Editing a nanobody against a BLUF domain-containing protein

The starting design is a 113-residue nanobody that sits against a largely helical surface of its target, a BLUF domain-containing protein from Betaproteobacteria. Nothing here is measured: both the structures and the effects on binding are computed predictions.

Target sequence: MKLTRLIYASTLAEPMSKADVEQILAASRQRNNDLGITGYLCVSPSHALQCLEGGRHSVNKLYNHIVRDSRHADVTLLRYIEAWRRLFPVWDMGFTPDLSTAAPQSARWHDESGFNPYLVESDLVENVIEALCERSERVELRA

Starting design: QVQLQESGGGLVQPGGSLRLSCAASGTIVSRTLMGWYRQAPGKERELVASIGVRGRKVYAESVEGRFTISRDNVKNTLYLQMNSLKPEDTAMYYCRDLITDSWGQGTQVTVSS

Residues are numbered sequentially along each chain, not by an antibody scheme. The binder's Arg31 in CDR1 and Arg54 and Arg56 in CDR2 form salt bridges with target Glu134, Glu130 and Glu126, respectively. Binder Leu33 and Leu98 rest against target Trp109, binder Leu47 and Val58 against target Leu124, and binder Val53 and Ile99 against target Ala131.

Binder Leu98, in CDR3, lies against target Trp109. How does L98F affect affinity? Predicted affinity decreases, so the starting design stays. Phe98 still meets the tryptophan, but contacts shift elsewhere: binder Leu33 leaves target Val128, and binder Ile99 trades target Ala131 for Pro104. The larger ring may be nudging its neighbours out of place.

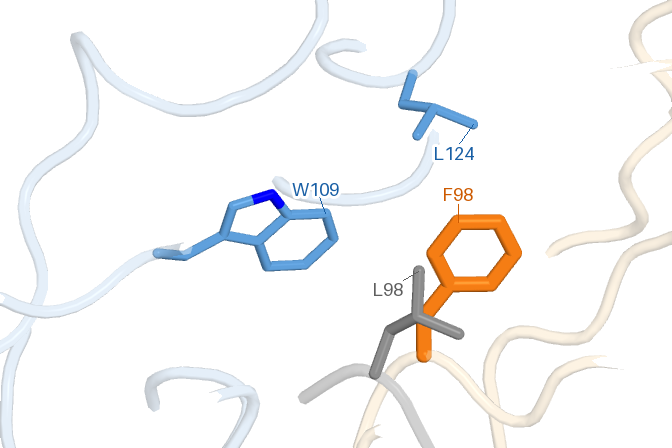
L98F beside target Trp109 and Leu124, with the old side chain in gray, the new one in orange and target residues in blue. Here and below, any dashes link polar atoms that lie close in one sampled model; the text follows the consensus of the predictions, so the two can differ.

Besides pairing with target Glu126, binder Arg56 hydrogen-bonds to the backbone of target Asp123, leans on Asn127 and lies near the like-charged Arg79. Is the effect of R56G on affinity positive, negative or null? Strongly negative, by prediction. Glycine keeps only a hydrogen bond from its backbone to target Asn127. The arginine's interactions appear to be worth much more than any repulsion it suffers.

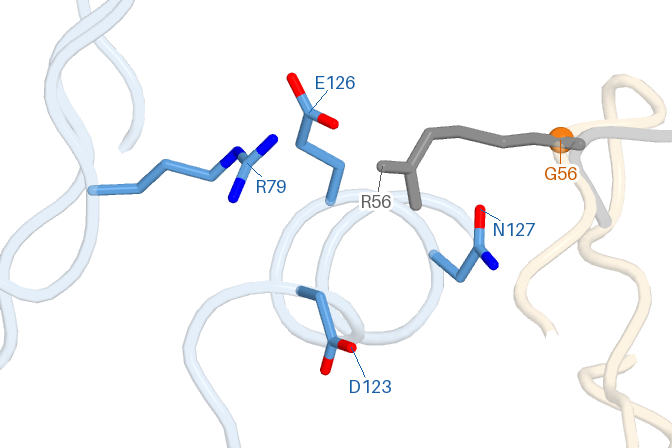
R56G with target Arg79, Asp123, Glu126 and Asn127.

Binder Ser50, in CDR2, just grazes target Leu124. What does S50I do to the interaction? It is predicted to loosen it greatly. The mutant cannot be placed reliably on the target, so its contacts are unknown. Possibly a branched, nonpolar side chain does not fit where the small serine sits.

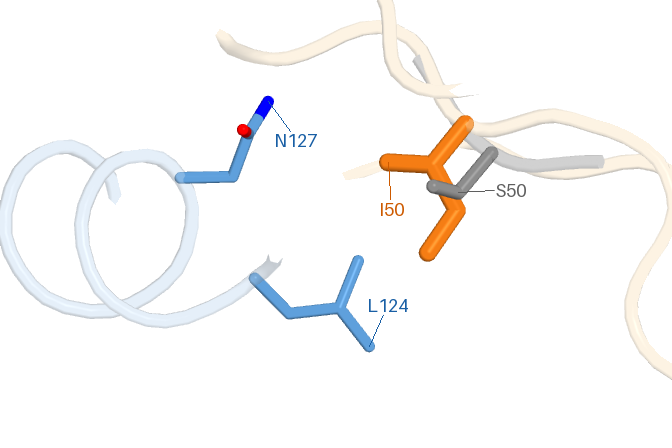
S50I with target Leu124 and Asn127.

Binder Thr100, in CDR3, makes only light contact with target Arg135. Does T100V favour or disfavour binding? It favours predicted binding, and the edit is carried forward. Val100 brushes target Thr101 and Arg135, too faintly to explain the gain. Exchanging a hydroxyl for a methyl preserves the shape and may make this position easier to shield from water.

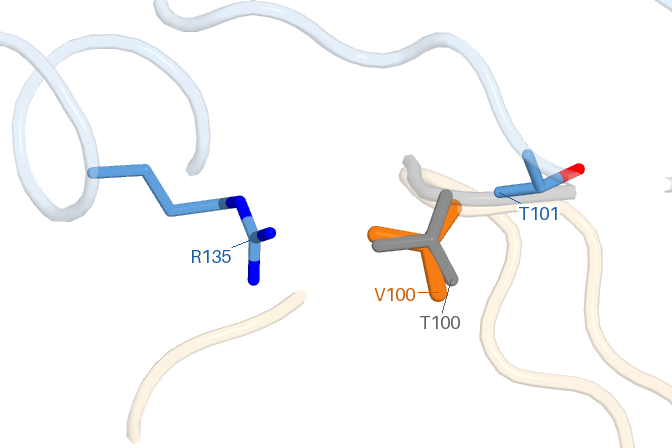
T100V with target Thr101 and Arg135.

In the best design so far, CDR3's Asp101 skims target Ala103, Ala107 and Arg108. Is the D101Y mutant predicted to be the better binder? Yes, it is predicted better, and D101Y joins T100V. Tyr101 settles against target Ala103, Pro104 and Ala107, small nonpolar residues that probably suit a ring better than a carboxylate. In the binder's framework, Tyr37 gains a hydrogen bond to target Arg108, while Leu47 exchanges target Leu124 for that same arginine.

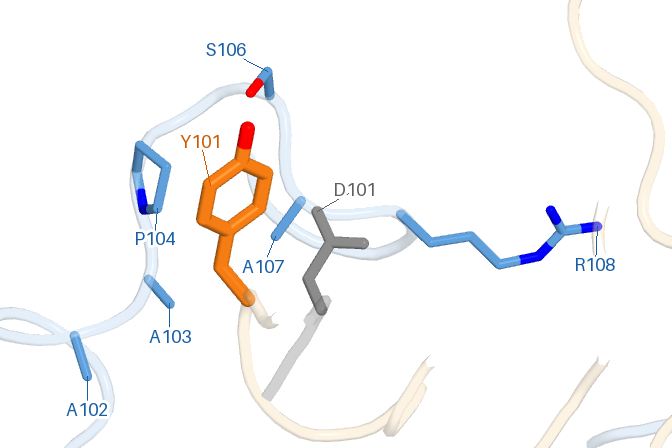
D101Y with target Ala103, Pro104, Ala107 and Arg108.

With those two edits in place, binder Leu98 still rests on target Trp109. How does L98F affect affinity in this setting? Computed affinity decreases, and leucine stays. Phe98 keeps the tryptophan contact, and binder Val100 draws closer to target Leu99 and Arg135, but binder Tyr37 loses its hydrogen bond to target Arg108. The added bulk seems to disturb more than it contributes.

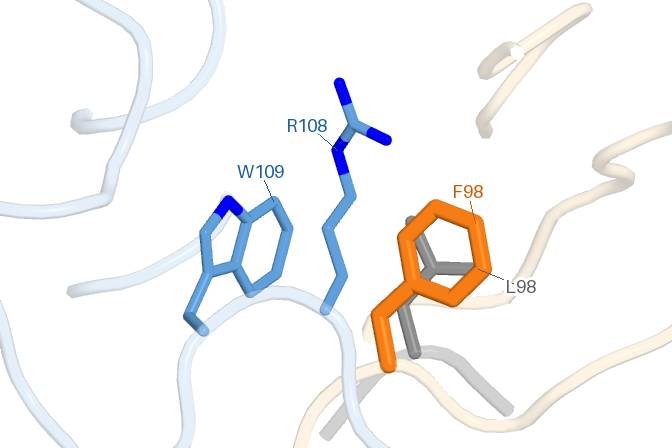
L98F with target Arg108 and Trp109.

Binder Val58, in CDR2, sits against target Leu124. Is the effect of V58F positive, negative or null? The predicted effect on affinity is strongly negative. Phe58 reaches target Asp123 as well as Leu124, while binder Tyr101 loses target Pro104. The ring may be too large for this spot, shifting the binder even as it touches more of the target.

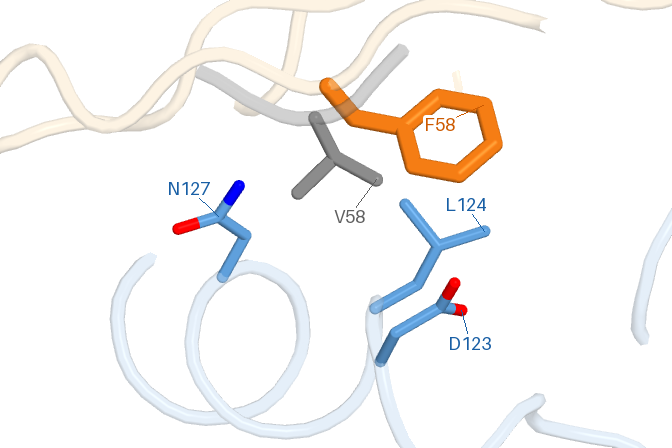
V58F with target Asp123, Leu124 and Asn127.

Binder Asp97, in CDR3, forms a salt bridge with target Arg135 in the best design so far. What does D97L do to the interaction? It loosens the modelled interaction severely, and no dependable bound arrangement emerges. Leucine cannot replace the charge pairing, and the aspartate may also help hold the loop in shape.

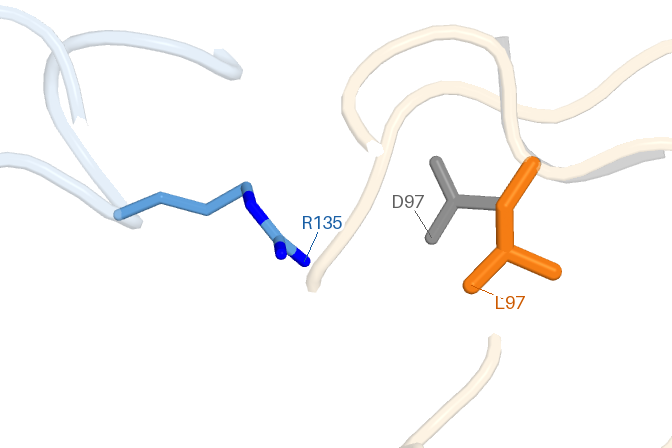
D97L laid onto the earlier design's pose, with target Arg135.

Binder Tyr101 covers target Ala103, Pro104 and Ala107. Does Y101K favour or disfavour binding? It is predicted to disfavour binding heavily, so tyrosine stays. Lys101 leaves that patch for target Gln105, and the hydrogen bond from binder Tyr37 to target Arg108 disappears. A flexible, charged chain is probably a poor substitute for a broad ring on this nonpolar surface.

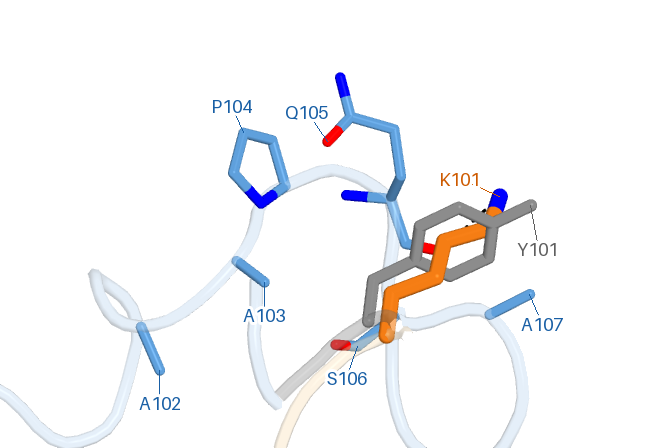
Y101K with target Ala103, Pro104, Gln105 and Ala107.

Binder Arg96, in CDR3, only brushes target Ala107 and Arg108. Is the R96L mutant expected to be the better binder? Yes, it is predicted better, and R96L is kept alongside T100V and D101Y. Leu96 has no consistent contact with the target, and binder Tyr101 loses target Pro104, so added packing does not explain the result. Removing a positive charge near target Arg108 is a plausible reason.

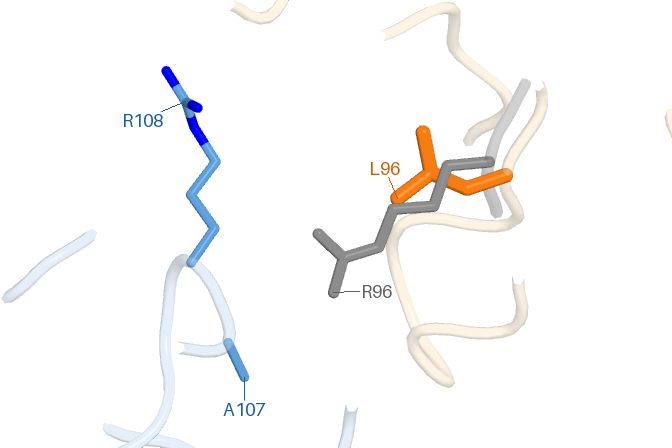
R96L with target Ala107 and Arg108.

Binder Leu98 remains against target Trp109, now with Leu96 in its own loop. What effect does L98F have on affinity here? Predicted affinity falls sharply. Phe98 also lies against the tryptophan, and the contacts show no change that accounts for the drop. Since phenylalanine fares worse in all three settings, this site probably suits leucine's size and shape.

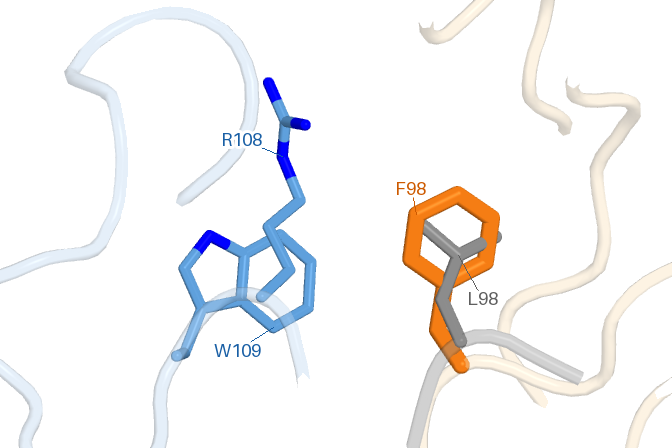
L98F beside target Arg108 and Trp109.

Binder Ile99, in CDR3, presses against target Ala131 and Arg135. Is the effect of I99L on affinity positive, negative or null? Essentially null in the prediction, so isoleucine stays. The new leucine touches target Trp109 and Ala131, while binder Val100 gains contact with target Leu99 and a backbone hydrogen bond to target Thr101. The two isomers seem to offer similarly useful ways of covering this surface.

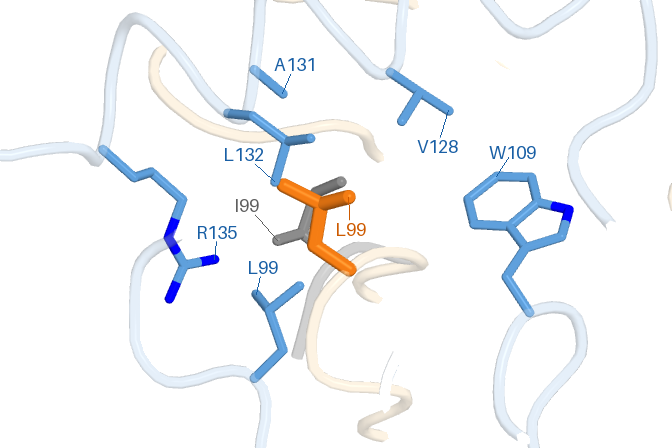
I99L with target Leu99, Trp109, Ala131 and Arg135.

Binder Lys57 lies in CDR2 and has no lasting contact with the target. What does K57I do to the interaction? Nothing notable; the predicted interaction holds, and the edit is not kept. Ile57 does not engage the target either, which probably explains why losing the charge matters so little.

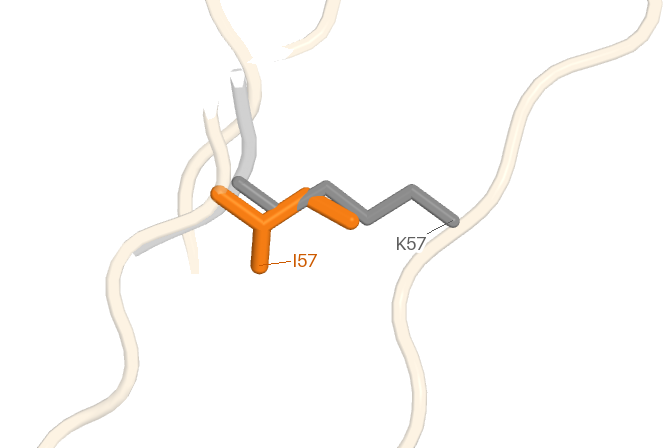
K57I, with no target residue close enough to be drawn.

Binder Arg56 still pairs with target Glu126 and lies along Asn127, near target Arg79. Does R56Y favour or disfavour binding? It strongly disfavours predicted binding. Tyr56 hydrogen-bonds to target Arg79 and Glu126 and rests on Leu87, but the salt bridge is gone, as is the one between binder Arg54 and target Glu130. As with glycine, the loss of charge pairing is the likely cost, and the new hydrogen bonds apparently cannot repay it.

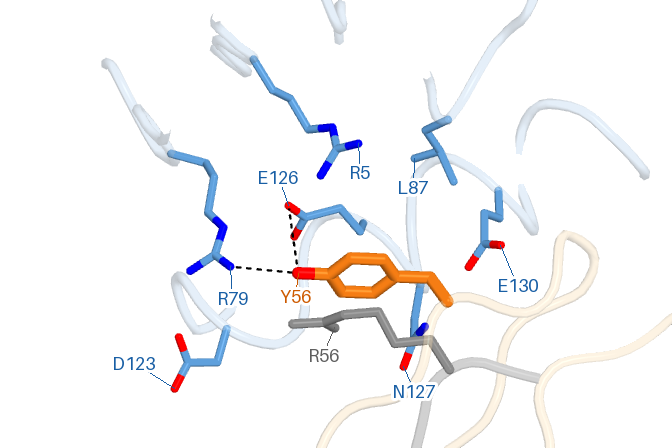
R56Y with target Arg79, Leu87, Glu126, Asn127 and Glu130.

Binder Val58 continues to meet target Leu124. Is the V58I mutant predicted to be the better binder? No, it is predicted comparable, and valine stays. Ile58 keeps the same partner, and binder Ile99 picks up target Val128. There appears to be room for an extra carbon on a branched side chain, though not for phenylalanine's ring.

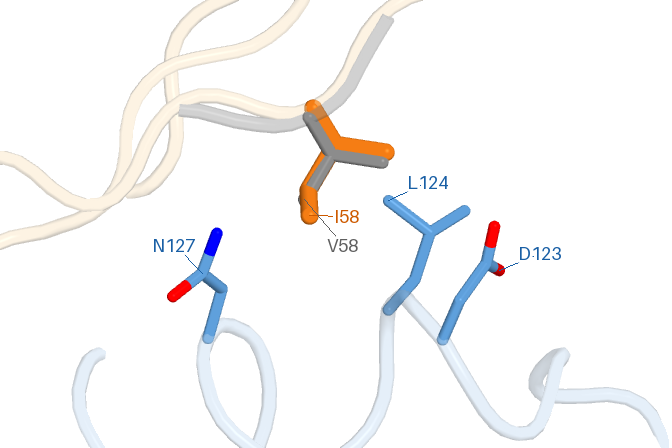
V58I with target Asp123, Leu124 and Asn127.

Binder Ile99 lies against target Ala131 and Arg135. How does I99P affect affinity? Expected affinity decreases greatly, and the mutant's position on the target is too uncertain to describe. Given that leucine is tolerated here, proline probably hurts by constraining the CDR3 backbone, removing its amide hydrogen or offering too little nonpolar reach.

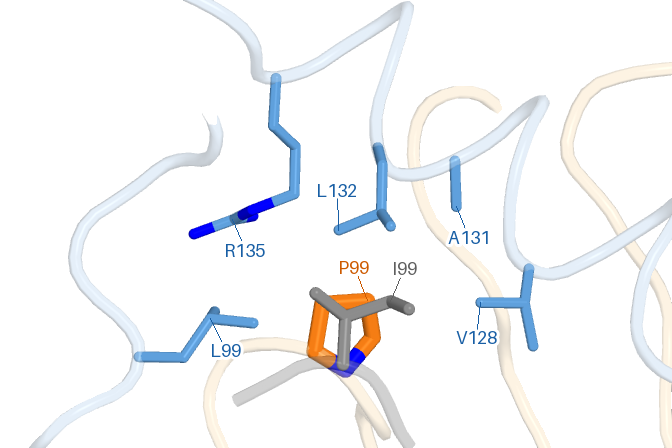
I99P laid onto the earlier design's pose, with target Val128, Ala131, Leu132 and Arg135.

Binder Arg31, in CDR1, rests against target Glu134 and forms a salt bridge with it. Is the effect of R31K positive, negative or null? The computed effect on affinity is about null, so arginine stays. Lys31 preserves both the packing and the salt bridge, suggesting that either long, positive side chain can serve.

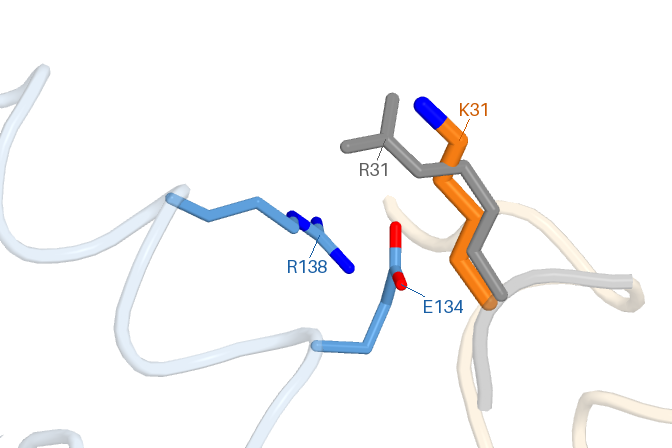
R31K with target Glu134 and Arg138.

The best design overall carries R96L, T100V and D101Y, all in CDR3. It is predicted to bind far better than the starting design, and its interface is modelled with confidence.

Final design: QVQLQESGGGLVQPGGSLRLSCAASGTIVSRTLMGWYRQAPGKERELVASIGVRGRKVYAESVEGRFTISRDNVKNTLYLQMNSLKPEDTAMYYCLDLIVYSWGQGTQVTVSS

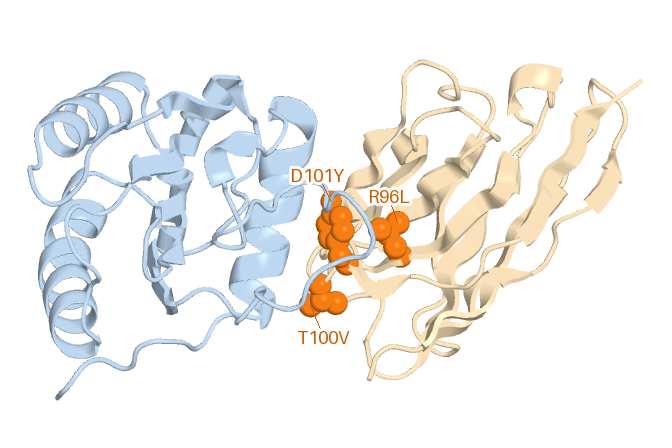
The whole final complex, with the target in pale blue, the binder in pale orange and the side chains changed by R96L, T100V and D101Y as orange spheres.

What does this target want from a binder? The predictions favour positive side chains facing its helical row of Glu126, Glu130 and Glu134: arginine at binder position 56, the unedited Arg54, and either arginine or lysine at 31. They also favour keeping binder Asp97, which can pair with target Arg135.

Beside these charges, the predictions favour moderately sized aliphatic side chains on the binder: leucine at 98, joining Leu33 against target Trp109; valine or isoleucine at 58, against target Leu124; and isoleucine or leucine at 99, against target Ala131. In the rest of CDR3, they prefer tyrosine at 101 against target Ala107 and Arg108, valine over threonine at 100, and neutral leucine over arginine at 96.

The binder changes to avoid, as predicted, are phenylalanine at 58 or 98, isoleucine in place of the small Ser50, proline at 99, lysine at 101, and loss of the charge at 56 or 97.